Target, a metalloprotease (possibly a single domain of it): MRIQVSRTGGFAGIARDGEVETSGRADASEWEALAEAAVGASPGGRPAGVPDGFRYRITVGDRTVDCADPRLTEAQRTLISRVLKEGA

Starting binder, a nanobody numbered sequentially along its chain: EVQLLESGGGEVQPGGSLRLSCAASGFTVSDAPMSWYRQAPGKQREWVSTIFRDGTTLYAESVKGRFTISRDNAKNTLYLQMSSLRAEDTAVYYCATSEGDDIPFSEESYLYWGQGTLVTVKP

Folding the sequences together gives this model.
Amino acid sequence: MRIQVSRTGGFAGIARDGEVETSGRADASEWEALAEAAVGASPGGRPAGVPDGFRYRITVGDRTVDCADPRLTEAQRTLISRVLKEGA
Amino acid sequence: EVQLLESGGGEVQPGGSLRLSCAASGFTVSDAPMSWYRQAPGKQREWVSTIFRDGTTLYAESVKGRFTISRDNAKNTLYLQMSSLRAEDTAVYYCATSEGDDIPFSEESYLYWGQGTLVTVKP
Repeated sequence: MRIQVSRTGGFAGIARDGEVETSGRADASEWEALAEAAVGASPGGRPAGVPDGFRYRITVGDRTVDCADPRLTEAQRTLISRVLKEGA
Repeated sequence: EVQLLESGGGEVQPGGSLRLSCAASGFTVSDAPMSWYRQAPGKQREWVSTIFRDGTTLYAESVKGRFTISRDNAKNTLYLQMSSLRAEDTAVYYCATSEGDDIPFSEESYLYWGQGTLVTVKP
């Protein structure tokens, strides 16, 4: 399973990207459960965003979700952090 | 001074049910992601289930549909309800949490672990 995250915006406007391939990983089960939750039902309402907040695009296989600070689900926040830390 | 204390382990027949408890102190169970892990003899510790602060629950494929993670904020306790138990579920079960929630989905990021409670499913 291919997981990609794009982060844009923020105070400095610096873009970040990350990607993780779960195939062959010992922790694939954890990654795949987290990714499915992150791209499942979107949070209620379109996020208005905040000044200097980040915007994110999460892609899992052929599914893509856009979300933004501060209205991330816990699954989205966790996945974003993991992908940008380990896949950057 | 975060402390976690598991209980509820024991011996059970195949197909049986058991409820594990993890009593927490030093923090509120709804303020941090919490997970269950298990370790069978001679195996690496494996992830079982997680409940996030917002109530979202995740399960390993091997337990999905049989196990339910939950919490009771009034008792400050995490639960794992296990049903349709099988011999391969025999393990020591641990609850875990972290300080902060930036990266809760790594065994290395959990700072606080219980002592474990043994579940034995008889053949």

The site is mostly helical, spanning target residues S29 to L34 and E74 to R82. At the outset, the binder's framework W47 and CDR2 L58 rest on the first stretch, CDR2 R53 and D54 meet the second, and CDR2 F52 bridges the two. CDR3 touches both as well. Every structure and outcome here reflects how a prediction model sees the interface, and none comes from an experiment.

Q: In round 1, what do the binder substitutions L58F, D102N and S106Y do together?

A: They are expected to reduce affinity. In the incumbent, the best design so far, L58 packs against target A33 and L34, S106 grazes target R82, and D102 has no steady partner. The variant cannot be placed reliably, and no one substitution can be blamed.

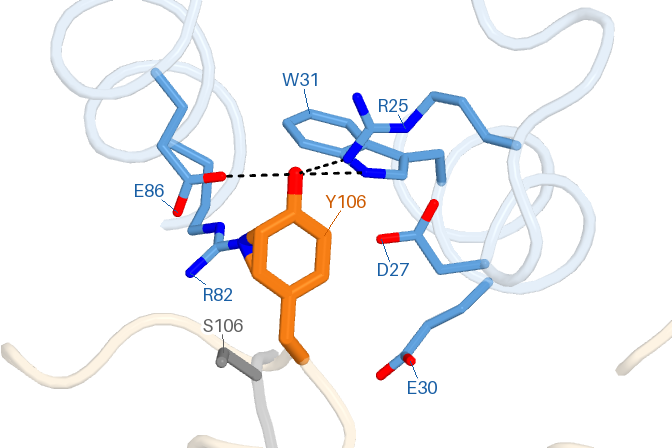
S106Y near target D27, E30 and R82, with the old side chain gray, the new one orange and target residues blue. These views use one predicted model apiece and draw its polar contacts as dashes; the discussion ignores those that don't recur across predictions.

Q: How does I103Y, in CDR3, fare?

A: It ranks lower. I103 lies against target R82, but the tyrosine variant's pose is uncertain, leaving the cause open.

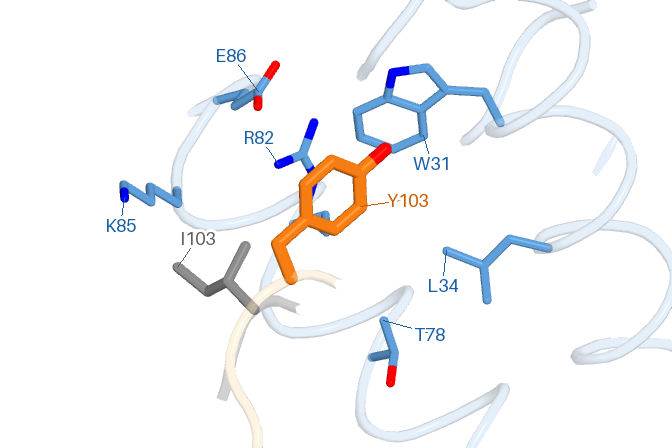
I103Y overlaid on the earlier pose, near target T78 and R82.

Q: What follows from combining F52S, I103V and F105Y?

A: The predicted effect is strongly negative. F52 contacts target L34, E74, A75 and T78, while I103 meets target R82 and F105 covers target E30 and L34. Lost nonpolar packing is a plausible cause, though there is no dependable pose to confirm it.

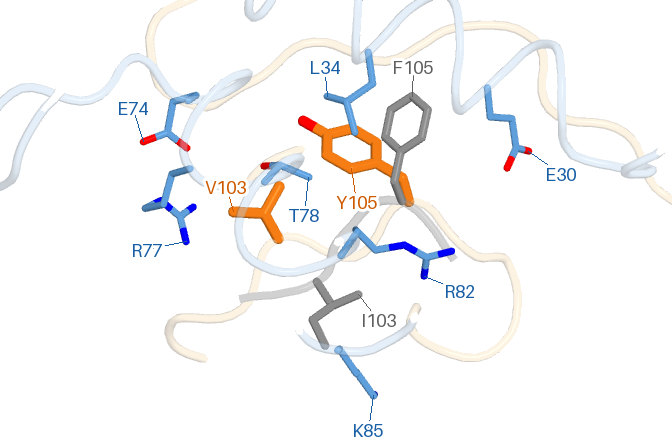
F105Y and I103V on the earlier pose, with target E30, L34 and R82.

Q: What happens with S106G, in CDR3?

A: The variant is predicted to bind more tightly and becomes the incumbent. Serine's glancing touch on target R82 gives way to a backbone hydrogen bond with target E30, and neighbouring F105 gains packing against target W31 and R82. Glycine's small size and flexibility may let the loop settle closer.

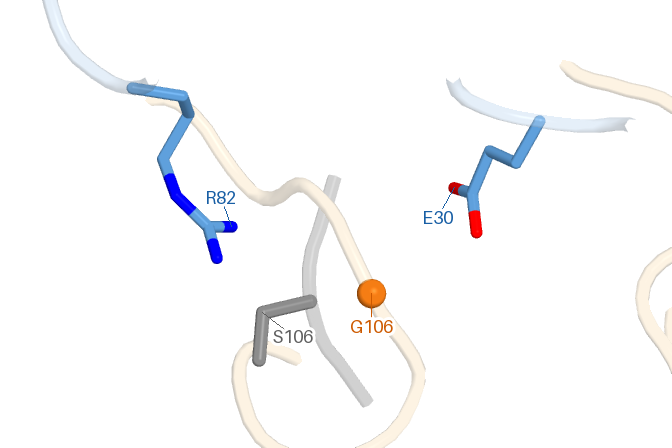
S106G beside target E30 and R82.

Q: With G106 in place, how do F52Y, D102E and I103N compare?

A: They rank far lower, with no trustworthy pose. In the incumbent, F52 bridges the helices, D102 lacks a stable contact, and I103 now rests on target T78. Both packing residues become more polar, but this round cannot separate the effects.

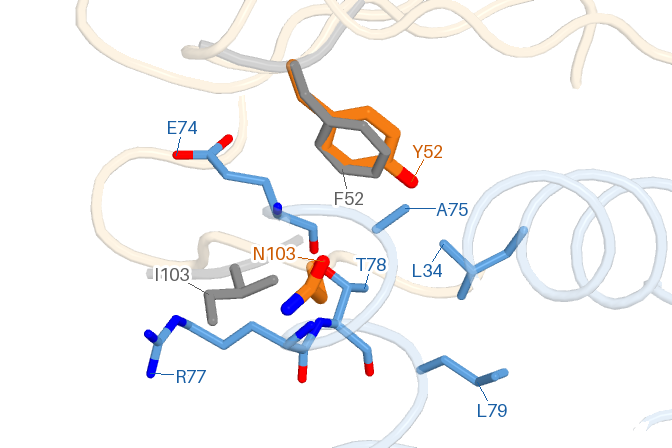
F52Y and I103N on the earlier pose, near target L34, E74 and T78.

Q: And F52Y alone?

A: It is expected to reduce affinity sharply. The phenyl ring sits among target L34, E74, A75 and T78, where an added hydroxyl may be hard to accommodate in this incumbent. The model offers no firm placement to check that against.

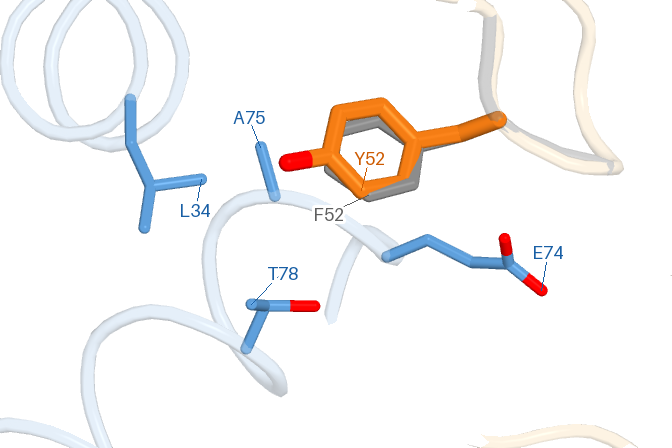
F52Y overlaid on the earlier pose, among target L34, E74, A75 and T78.

Q: What does I103D do?

A: Its predicted effect is strongly negative, and its pose is unresolved. Aspartate replaces the isoleucine that packs against target T78. Even with target arginines nearby, a short, charged side chain seems a poor exchange for nonpolar surface.

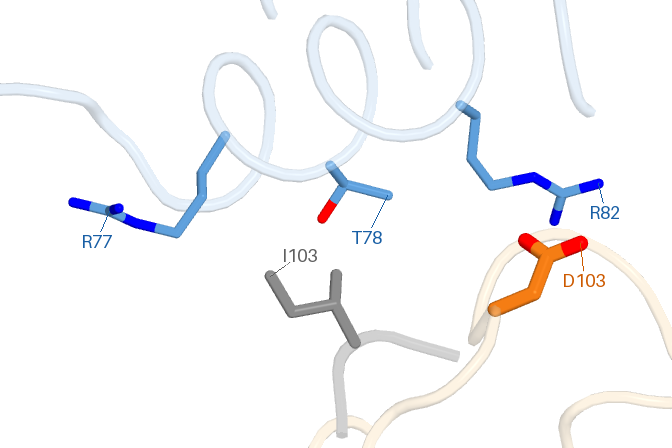
I103D on the earlier pose, with target R77, T78 and R82.

Q: How does D54N, in CDR2, turn out?

A: The variant is predicted to bind far more weakly. D54 packs against target E74 and hydrogen-bonds to its backbone, despite their like charges. Asparagine would remove that repulsion, yet no reliable pose emerges, and the contacts do not explain the drop.

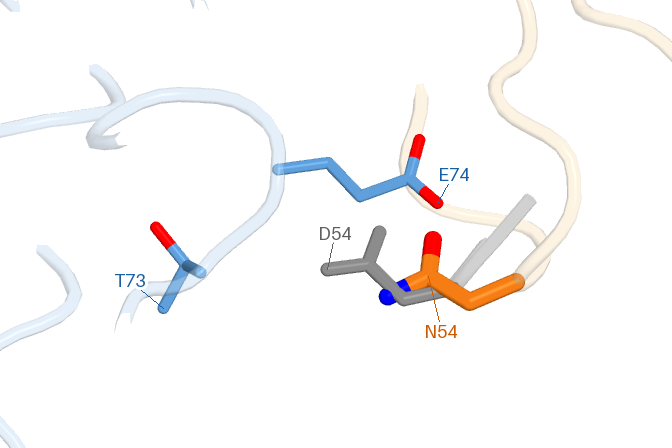
D54N beside target T73 and E74.

Q: Where does F52K rank?

A: It ranks far lower. A flexible, charged chain probably cannot replace a flat ring between target L34 and T78, although the variant's placement is uncertain.

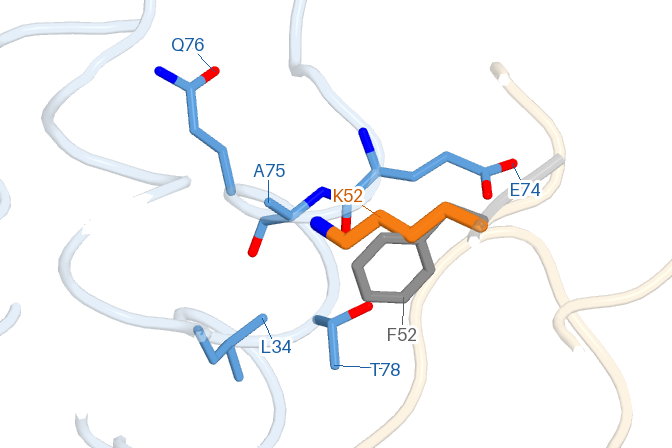
F52K on the earlier pose, near target L34, E74 and T78.

Q: What is the effect of F105I, in CDR3?

A: Predicted affinity is about unchanged, so the incumbent stays. Isoleucine keeps phenylalanine's packing on target E30, W31, L34 and R82 and its backbone hydrogen bond to R82. It also reaches target T78, and binder I103 gains a backbone bond to target R82. An aromatic ring appears dispensable here.

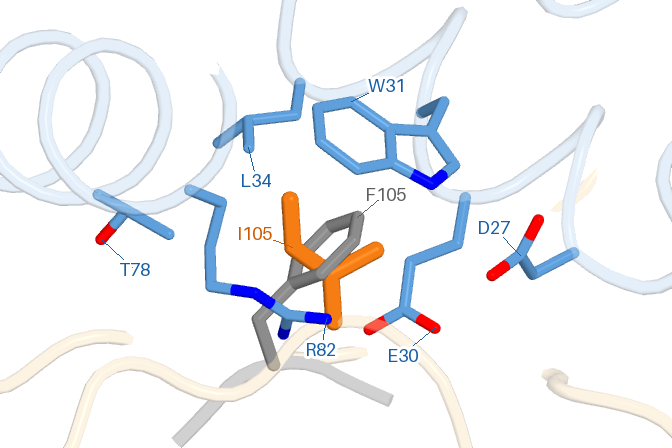
F105I among target E30, W31, L34, T78 and R82.

Q: What comes of G106R?

A: The predicted effect is negative. Arginine forms a salt bridge with target D27 and leans on target R82, but brings its charge close to target R25 and R82. Glycine's bond to target E30 disappears, as does F105's hold on target W31 and R82. These costs apparently outweigh the new salt bridge.

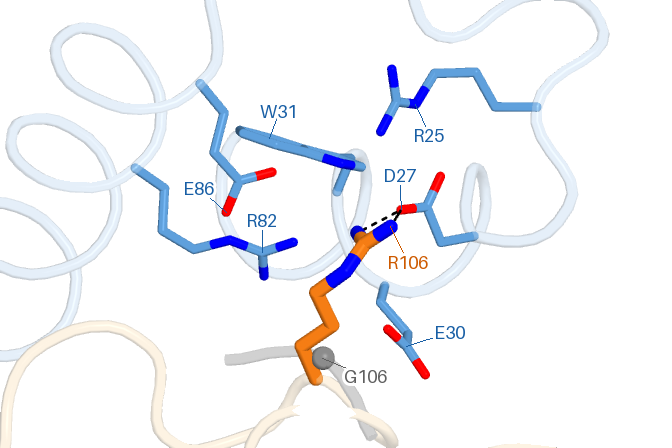
G106R near target R25, D27, E30 and R82.

Q: How does F52H compare?

A: It ranks about level and is not kept. Histidine retains contact with target E74 and A75 while losing L34 and T78. A compact, flat ring may be enough in this setting.

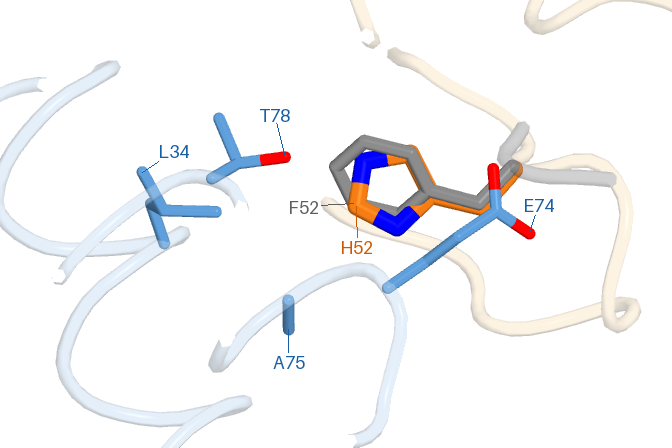
F52H with target L34, E74, A75 and T78.

Q: What does reversing a charge with D54K do?

A: The predicted effect is neutral, and D54 stays. Lysine still packs against target E74, now hydrogen-bonding through its own backbone, and binder T56 gains bonds and packing there. However, R53 loses its salt bridge to target E74, F52 its contact with target A75, and F105 its bond to target R82. Gains and losses seem to cancel.

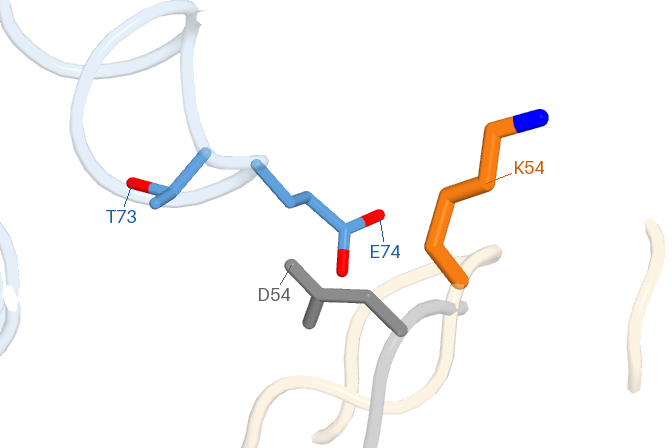
D54K beside target T73 and E74.

Q: What happens when F52Y, F105V and E107Q arrive together?

A: The trio is expected to enhance affinity and is carried forward. Y52 keeps target L34, E74 and T78 but releases A75. V105 gives up target L34 while retaining E30, W31 and R82, and binder position 107 has no steady contact before or after. New hydrogen bonds join binder Y110 to target E30 and the I103 backbone to target R82. Since F52Y alone ranks far lower, its companions evidently matter. Perhaps the smaller valine makes room, but no variant isolates that.

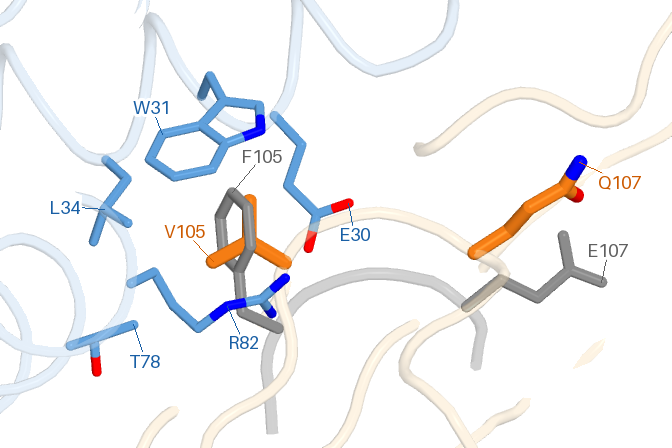
F105V and E107Q, with target E30, W31, L34 and R82.

Q: On this incumbent, what does I103Y do?

A: It ranks higher and is kept. Isoleucine packs on target T78 and bonds through its backbone to R82. Tyrosine drops that bond but spreads across target R77, T78 and S81. The same substitution ranks lower in round 2, so the intervening changes may position the broad ring to lie along the helix.

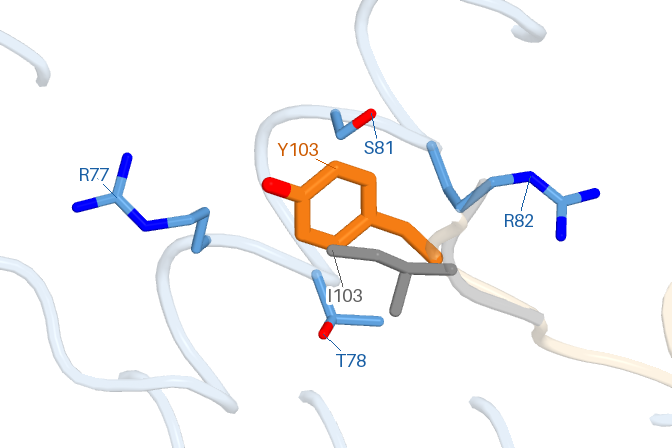
I103Y with target R77, T78, S81 and R82.

Q: What about V105F, which restores the starting residue?

A: The variant is predicted to bind more weakly. Phenylalanine regains target L34 but loses valine's backbone bond to target R82. Binder Y103 leaves target S81, and Y110 loses its bond to target E30. Y52 recovers target A75 and E108 is no longer close to target D27, apparently without making up the difference. The larger ring may crowd a loop that now holds Y103.

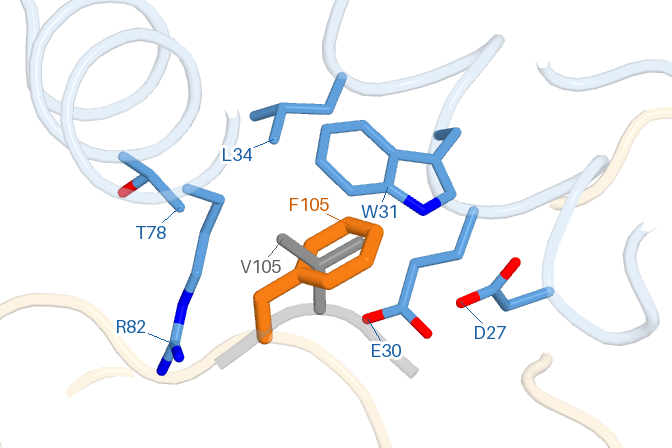
V105F among target E30, W31, L34 and R82.

Q: How does E108P, in CDR3, fare?

A: It is expected to reduce affinity greatly, and no convincing pose is found. E108 sits near the like-charged target D27. Proline removes that charge but also restricts the backbone, which may disrupt the loop's shape.

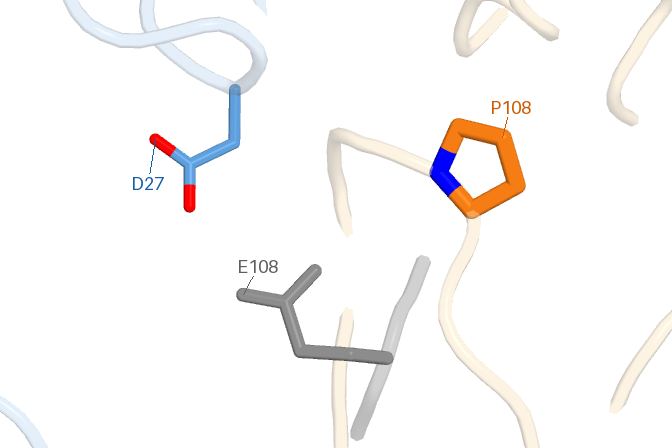
E108P overlaid on the earlier pose, near target D27.

The best design overall comes from round 15 and carries F52Y, I103Y, F105V, S106G and E107Q. It ranks far higher than the start, with moderate confidence in its predicted interface.

Its sequence: EVQLLESGGGEVQPGGSLRLSCAASGFTVSDAPMSWYRQAPGKQREWVSTIYRDGTTLYAESVKGRFTISRDNAKNTLYLQMSSLRAEDTAVYYCATSEGDDYPVGQESYLYWGQGTLVTVKP

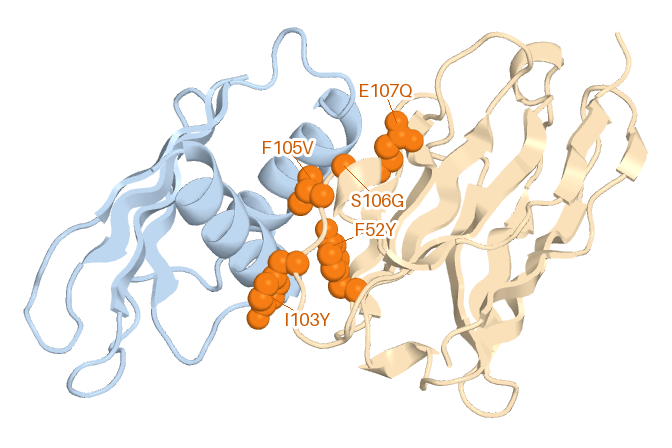
The whole final complex, with the target pale blue, the binder pale orange and side chains that differ from the start as orange spheres.

For this target, the predictions favor a CDR3 that fits closely against the helices. Glycine at binder position 106 bonds to target E30, and a nonpolar residue at 105 covers target E30, W31 and R82. Valine is preferred there over phenylalanine once Y52 and Y103 are present. In that setting, Y103 supplies broad packing along target R77, T78 and S81.

In CDR2, they favor a ring at 52: phenylalanine or histidine, or tyrosine when accompanied by V105 and Q107. Binder R53 and D54 hold target E74, with lysine tolerated at 54. Binder W47 and L58 cover the area around target A33, while binder Y37 and Y110 hydrogen-bond to target E30.

The predictions disfavor lysine at binder position 52, asparagine at 54, aspartate at 103, arginine at 106 and proline at 108. They also argue against choosing a residue by nearby charge alone, or judging tyrosine at 52 or 103 apart from the rest of the binder.